# An antibody Fv against a Myroides HMA domain

The target, an HMA domain-containing protein from Myroides: MATVYQIKGMGCSGCVDSIQGELNKHPHIEATVSLDTRTLEVKTPNVPKEELQQILAKAGKYELL

The starting Fv: VH: QVQLVQSGAEVKKPGSSVKVSCKASGGTLDNSEISWVRQAPGQGLEWMGWIVNSNGPPNYAQKFQGRVIITADESSNTAYMELNSLKSEDTAVYYCAKFPEYDDDDFSSSGSTELDIWGQGTMVTVSS VL: DIVLTQTPLSLPVSLGDQASISCRSSQSVVPDSVYNAIHWYLQKPGQSPKLLIYKISNRASGVPDRFSGSGSGTDFTLKISRVEAEDLGVYFCSQLSRSSKYTFGAGTKLELK

Predicted structure:
Amino acid sequence: MATVYQIKGMGCSGCVDSIQGELNKHPHIEATVSLDTRTLEVKTPNVPKEELQQILAKAGKYELL
Amino acid sequence: QVQLVQSGAEVKKPGSSVKVSCKASGGTLDNSEISWVRQAPGQGLEWMGWIVNSNGPPNYAQKFQGRVIITADESSNTAYMELNSLKSEDTAVYYCAKFPEYDDDDFSSSGSTELDIWGQGTMVTVSS
Amino acid sequence: DIVLTQTPLSLPVSLGDQASISCRSSQSVVPDSVYNAIHWYLQKPGQSPKLLIYKISNRASGVPDRFSGSGSGTDFTLKISRVEAEDLGVYFCSQLSRSSKYTFGAGTKLELK
Repeated sequence: MATVYQIKGMGCSGCVDSIQGELNKHPHIEATVSLDTRTLEVKTPNVPKEELQQILAKAGKYELL
Repeated sequence: QVQLVQSGAEVKKPGSSVKVSCKASGGTLDNSEISWVRQAPGQGLEWMGWIVNSNGPPNYAQKFQGRVIITADESSNTAYMELNSLKSEDTAVYYCAKFPEYDDDDFSSSGSTELDIWGQGTMVTVSS
Repeated sequence: DIVLTQTPLSLPVSLGDQASISCRSSQSVVPDSVYNAIHWYLQKPGQSPKLLIYKISNRASGVPDRFSGSGSGTDFTLKISRVEAEDLGVYFCSQLSRSSKYTFGAGTKLELK
């Protein structure tokens, strides 16, 4: 159903804001960033991990694990 | 382990600008928020805004929108706060502060929202 | 913006007294979230603020166990079981909102009678 990734490099709320800002440029992807769990939850099925990684890389030095 | 060291005190005239620096040592500013907080003499703490490294847009408190510019330079590990159109009411100590360091490989803990590490403060006096 | 209301603004004590400082938030804390969680700082004269308590009840490194934090919903308390001279100064609470806006309470000055 939903795919959950841990995000390496995200420890602060400014990080969340930056990542969410880049995700908002891709409205076909429904995803939530959580500071409480340091995760990216992707509700949209079958989004390649590499596509998500490219989006996060535009926000900063973040890595999906 | 990380320390924040700020530039020295400044005396400014009304209408001018001030730019305070905040250099991190013993660590890096990568993916770190640097907040700016000011305190007028005898008054409380007032959050001005933050920046997350040089790649992200700054986040400003509404009160300072349009007058404050917060930037970061990753190559020098330094953040800056510039306040324009100074008034006597801007006389204050200006602090930089950041959230605690975390282990990038430890995913069992949440992120942080407390300001653990503070610079020594920079007195800015605005007088005619 | 979330308003933090601290009471009292000034708290005169004798050394050895128990002290209790209140912080009331205009918005309720959601359990298990770092957002809206109350943090406490002590600022001694001429010094930068220092973190005492984070996420309501967790003592920062090196903070003596005579300091404790508690609370839920909108009401939060910092207690000092036996005030020492080094505890004198101004105490602030803070929080970060989900809209990424940081706010502080106005401060409580702990001072000798």

The site covers the target's Lys8–Cys12 loop, the Ser13–Asp17 helix, Leu35–Arg38, and nearby residues including Gln6, Lys61, Tyr62 and Leu65. Binder residues are marked VH or VL and numbered sequentially along each chain. Every structure and outcome here is computed, and none is measured. Each variant is built on the baseline, the best design so far, and compared with it.

## Along CDR-H3

What does VH S109T do? Predicted binding is essentially unchanged, and the baseline stays. Serine and threonine both hydrogen-bond to target Arg38 through their backbone, which probably makes the extra methyl group immaterial.

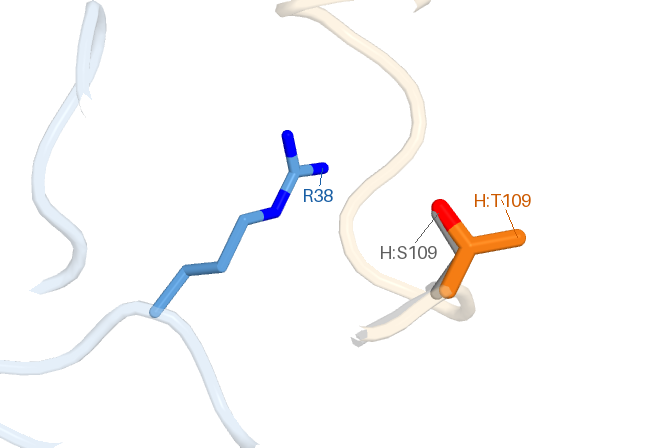
VH S109T beside target Arg38, with the old side chain gray, the new one orange and target residues blue. Each close-up shows one of several predicted models, with close polar atoms joined by dashes; only those that persist from model to model count as bonds in the text.

What about VH F99A? It is predicted to weaken binding greatly. VH Phe99 rests against target Cys12, and with alanine no reliable pose emerges, suggesting that the ring supports the interface.

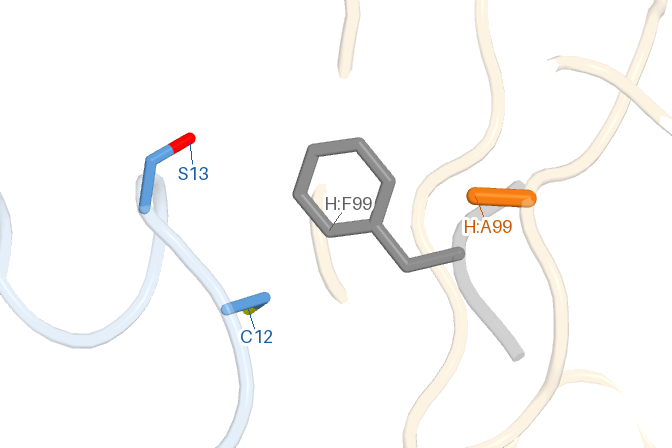
VH F99A with target Cys12 and Ser13.

How does VH S112F/VL L96F fare? Predicted binding is improved, and this becomes the baseline. VH 112 keeps its backbone hydrogen bond with target Gly11, while VL Phe96 packs against target Ser13, which leucine only grazed. Some hydrogen bonds from VH Glu33 and Tyr102 disappear. Closer packing may help, but neither substitution is tested alone.

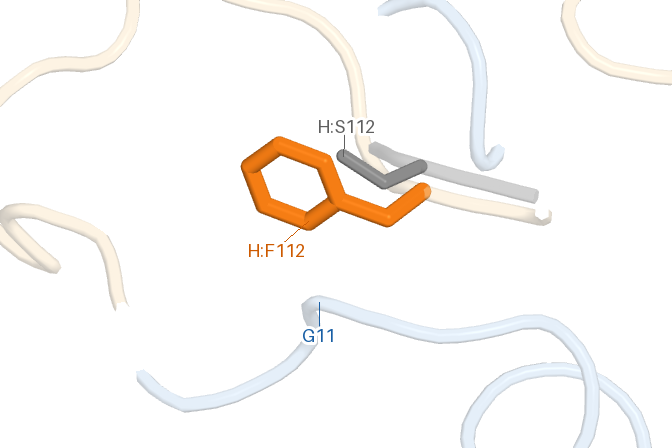
VH S112F with target Gly11.

## Around target Ser13 and Leu35

What happens with VL Y35W? It comes out far behind in the prediction. Tyrosine lies against target Leu35, whereas tryptophan meets target Ser13 and Val16 instead, and VL Val34 loses its hydrogen bond to target Asp36. The larger ring seems to unsettle this loop.

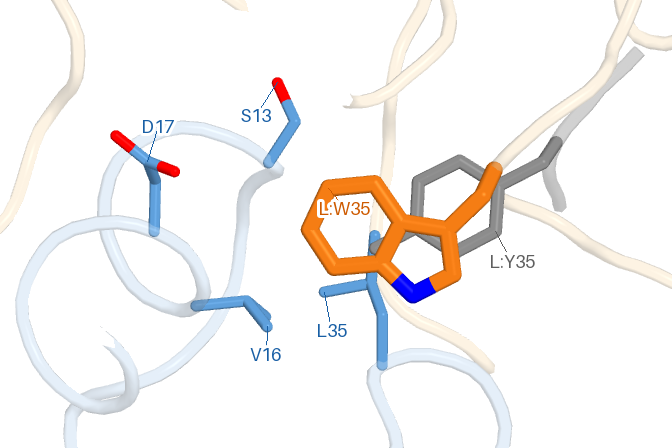
VL Y35W among target Ser13, Val16, Asp17 and Leu35.

And VL Y35E? This substitution is predicted to strengthen binding and joins the baseline. Glutamate preserves the packing on target Leu35 and adds a hydrogen bond to target Ser13. Its methylenes and carboxylate plausibly suit a spot with a greasy side chain next to a hydroxyl.

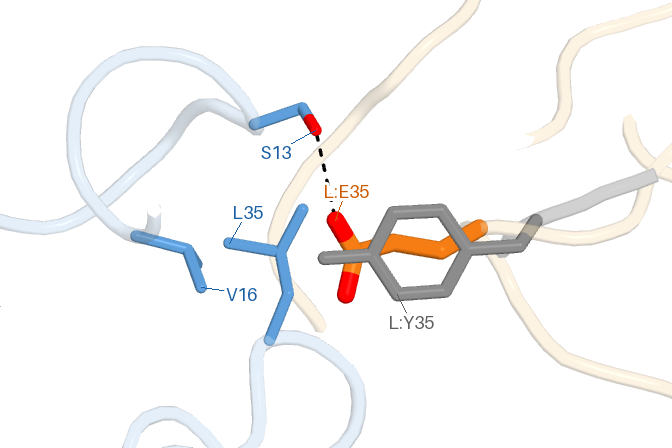
VL Y35E near target Ser13, Val16 and Leu35.

Where does VH W50K/F112Y land? Predicted binding is sharply reduced. VH Trp50 had covered target Ser13 and Gly14, and VH Phe112 had bonded to the backbone of target Gly11; the variant has no dependable pose. Trading a broad ring for a flexible charge may be costly, though the tyrosine could also contribute.

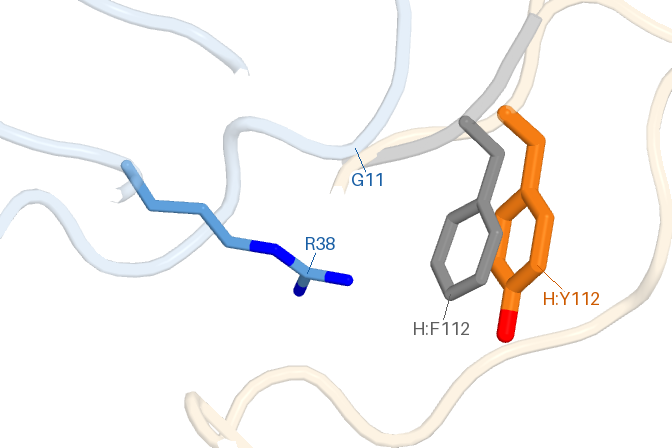
VH F112Y with target Gly11 and Arg38.

What follows from VL E35F/F96T? The pair falls far behind in the prediction. VL Phe35 packs on target Ser13 and Leu35 but cannot make glutamate's hydrogen bond, and VL Thr96 has no stable contact. Salt bridges to target Asp17 and Arg38 also vanish. Either substitution could be responsible.

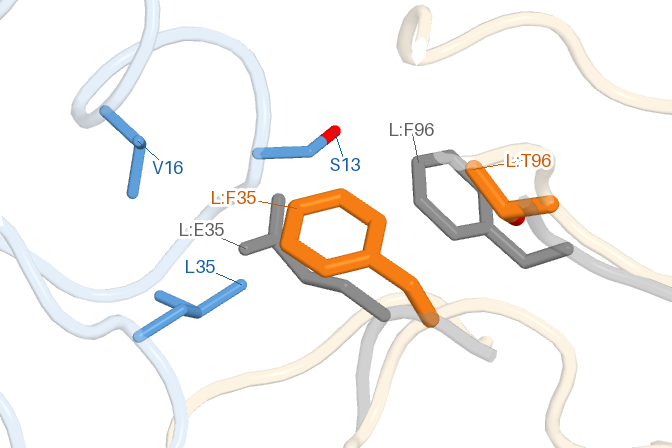
VL E35F/F96T with target Ser13, Val16 and Leu35.

## Facing the target's Gly9–Cys12 loop

What does VH T113M bring? A large drop in predicted binding. Threonine only brushes target Ser13 and Leu35, while methionine presses on target Cys12 and Ser13. Meanwhile VH Ser110, Gly111 and Phe112 lose their holds on target Asp36, Leu35 and Gly11. The longer side chain apparently gains contact by displacing its neighbors.

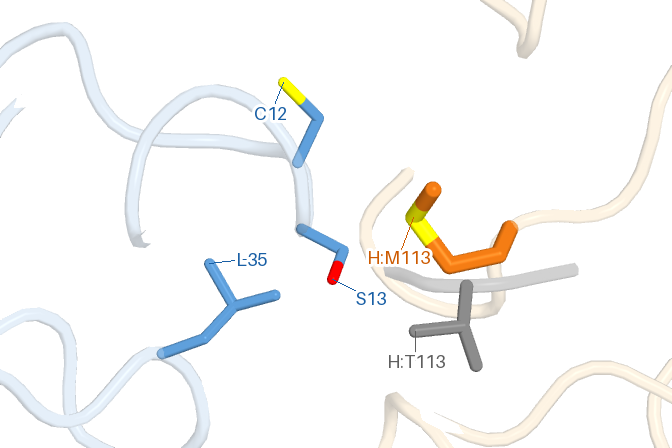
VH T113M among target Cys12, Ser13 and Leu35.

How does VH N31H/D104M compare? Predicted binding is much reduced. VH His31 still bonds to the backbone of target Lys61, but gives up asparagine's bond to target Gly9 and its packing on target Tyr62. VH Met104 lies against target Lys8 and Gly9, lacking aspartate's hydrogen bonds and its salt bridge to target Arg38. Lost polar pairing is a likely cause, though the substitutions cannot be separated.

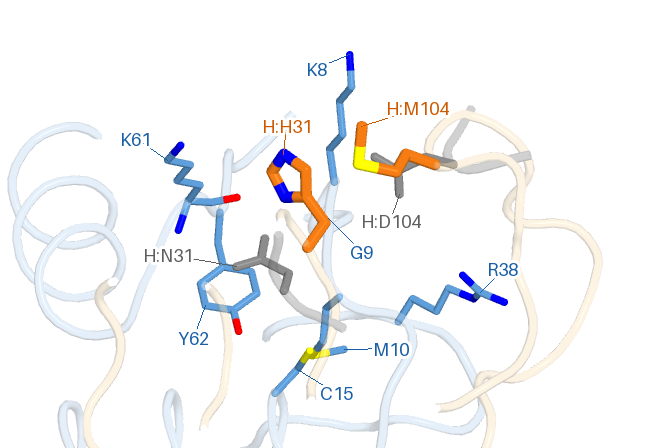
VH N31H/D104M with target residues including Lys8, Gly9, Arg38, Lys61 and Tyr62.

What is the effect of VH F99N? It is predicted to weaken binding severely. Asparagine replaces the ring's packing on target Gly11 and Cys12 with a hydrogen bond to the Gly11 backbone, and CDR-H3 loses links to target Lys8 and Arg38. A polar bond seems a poor exchange for that nonpolar surface.

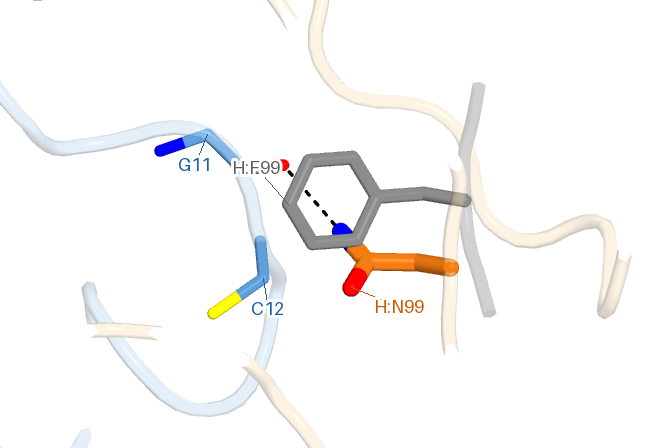
VH F99N with target Gly11 and Cys12.

And VH F99S? It too comes out far behind in the prediction. Serine scarcely reaches target Cys12, and VH Asp30 lets go of target Lys61. Alanine, asparagine and serine together suggest that this position needs bulk, although no other large residue is tried.

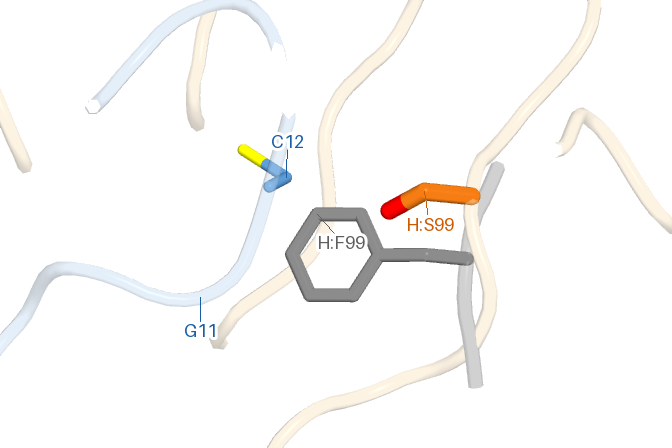
VH F99S beside target Gly11 and Cys12.

## CDR-H3 and the VL loops

What comes of VH F107P/VL V34G? Predicted binding falls steeply. In the baseline, VH Phe107 packs on target Gln6 and Leu65, and VL Val34 on target Leu35 and Asp36. The variant yields no trustworthy pose. Both substitutions remove packing surface and alter backbone flexibility, so either might disrupt its loop.

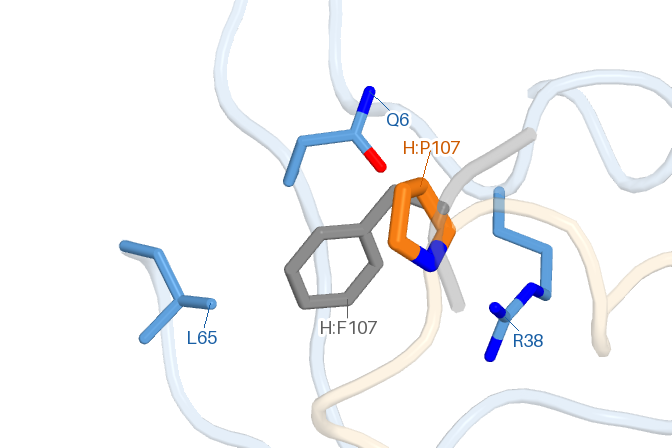
VH F107P, laid onto the earlier design's pose, with target Gln6, Arg38 and Leu65.

How about VH F107L/VL F96I? The prediction puts it far behind. VH Leu107 still meets target Gln6 and Leu65, but VL Ile96 hardly reaches target Ser13. VL Glu35 loses its bond to that serine, and VH Asp104 its salt bridge to target Arg38. Aliphatic side chains may fill these spaces less well than rings, though neither change is isolated.

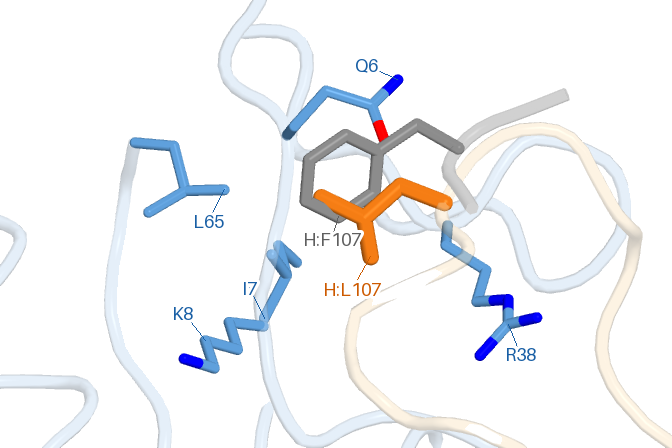
VH F107L with target residues including Gln6, Arg38 and Leu65.

What does VL R98H do? It is predicted to weaken binding markedly. Arginine hydrogen-bonds to target Ser13 and forms a salt bridge with target Asp17. Histidine packs on target Val16 and hydrogen-bonds to Asp17, but, being shorter and mostly neutral, probably cannot replace the charge pairing.

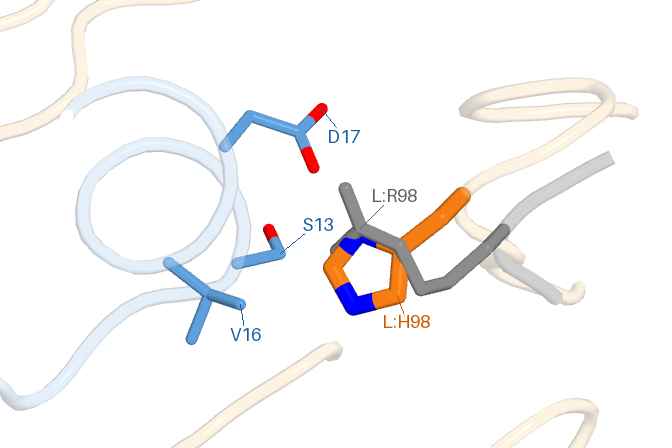
VL R98H against target Ser13, Val16 and Asp17.

Where does VH F107I/G111S leave the design? Far behind in the prediction. VH Ile107 shifts from target Gln6 and Leu65 to target Thr37, and VH Ser111 loses glycine's backbone bond with target Leu35. The loop may need the ring, glycine's conformational freedom, or both.

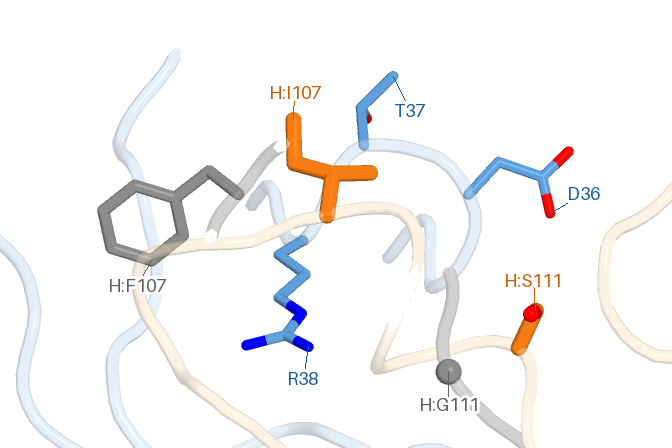
VH F107I/G111S, with the old binder laid onto the new pose, near target Asp36, Thr37 and Arg38.

What about VH D104F/S109R? Predicted binding is reduced. VH Arg109 retains the backbone bond to target Arg38. VH Phe104 packs on target Lys8 and Gly9 but forfeits aspartate's hydrogen bonds and salt bridge. Removing an acid and adding a base beside target Arg38 is plausibly unfavorable, though their separate effects are unknown.

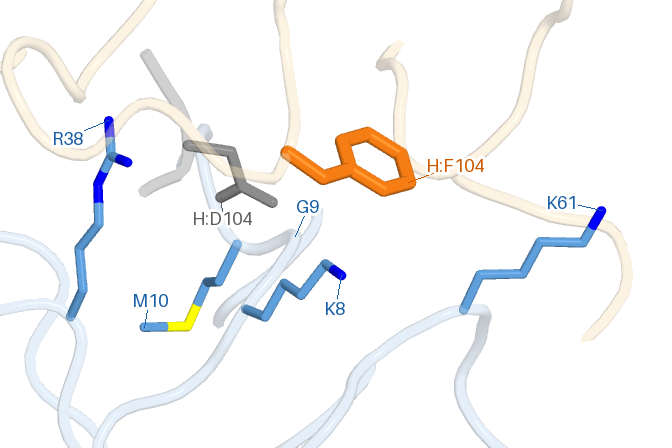
VH D104F with target residues including Lys8, Gly9 and Arg38.

## The whole interface

The best design carries VH S112F and VL Y35E/L96F. Its predicted binding is far better than that of the start, with moderate confidence in the modelled interface.

Its sequence: VH: QVQLVQSGAEVKKPGSSVKVSCKASGGTLDNSEISWVRQAPGQGLEWMGWIVNSNGPPNYAQKFQGRVIITADESSNTAYMELNSLKSEDTAVYYCAKFPEYDDDDFSSSGFTELDIWGQGTMVTVSS VL: DIVLTQTPLSLPVSLGDQASISCRSSQSVVPDSVENAIHWYLQKPGQSPKLLIYKISNRASGVPDRFSGSGSGTDFTLKISRVEAEDLGVYFCSQFSRSSKYTFGAGTKLELK

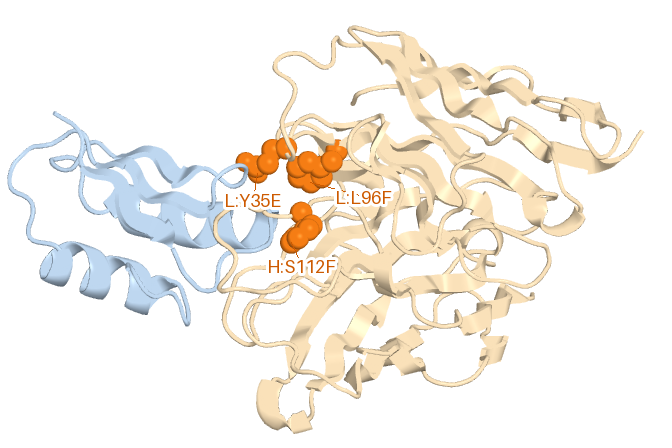
The final complex, with the target pale blue, the binder pale orange and side chains that differ from the start as orange spheres.

The predictions favor an aromatic center, with VH Phe99 over target Gly11 and Cys12. Around target Ser13 they favor VL Glu35, which bonds to it while packing on target Leu35, and VL Arg98, which also pairs with target Asp17. These three binder positions have direct support from single substitutions.

Paired substitutions suggest, less firmly, keeping rings at VH 50, 107 and 112 and VL 96, an acid at VH 104 for target Arg38, and VH Asn31, VH Gly111 and VL Val34 for their hydrogen bonds. VH 109 accepts serine or threonine.

The predictions disfavor small or polar residues at VH 99, tryptophan at VL 35, histidine at VL 98 and methionine at VH 113, especially where a new contact comes at the expense of established backbone bonds or salt bridges.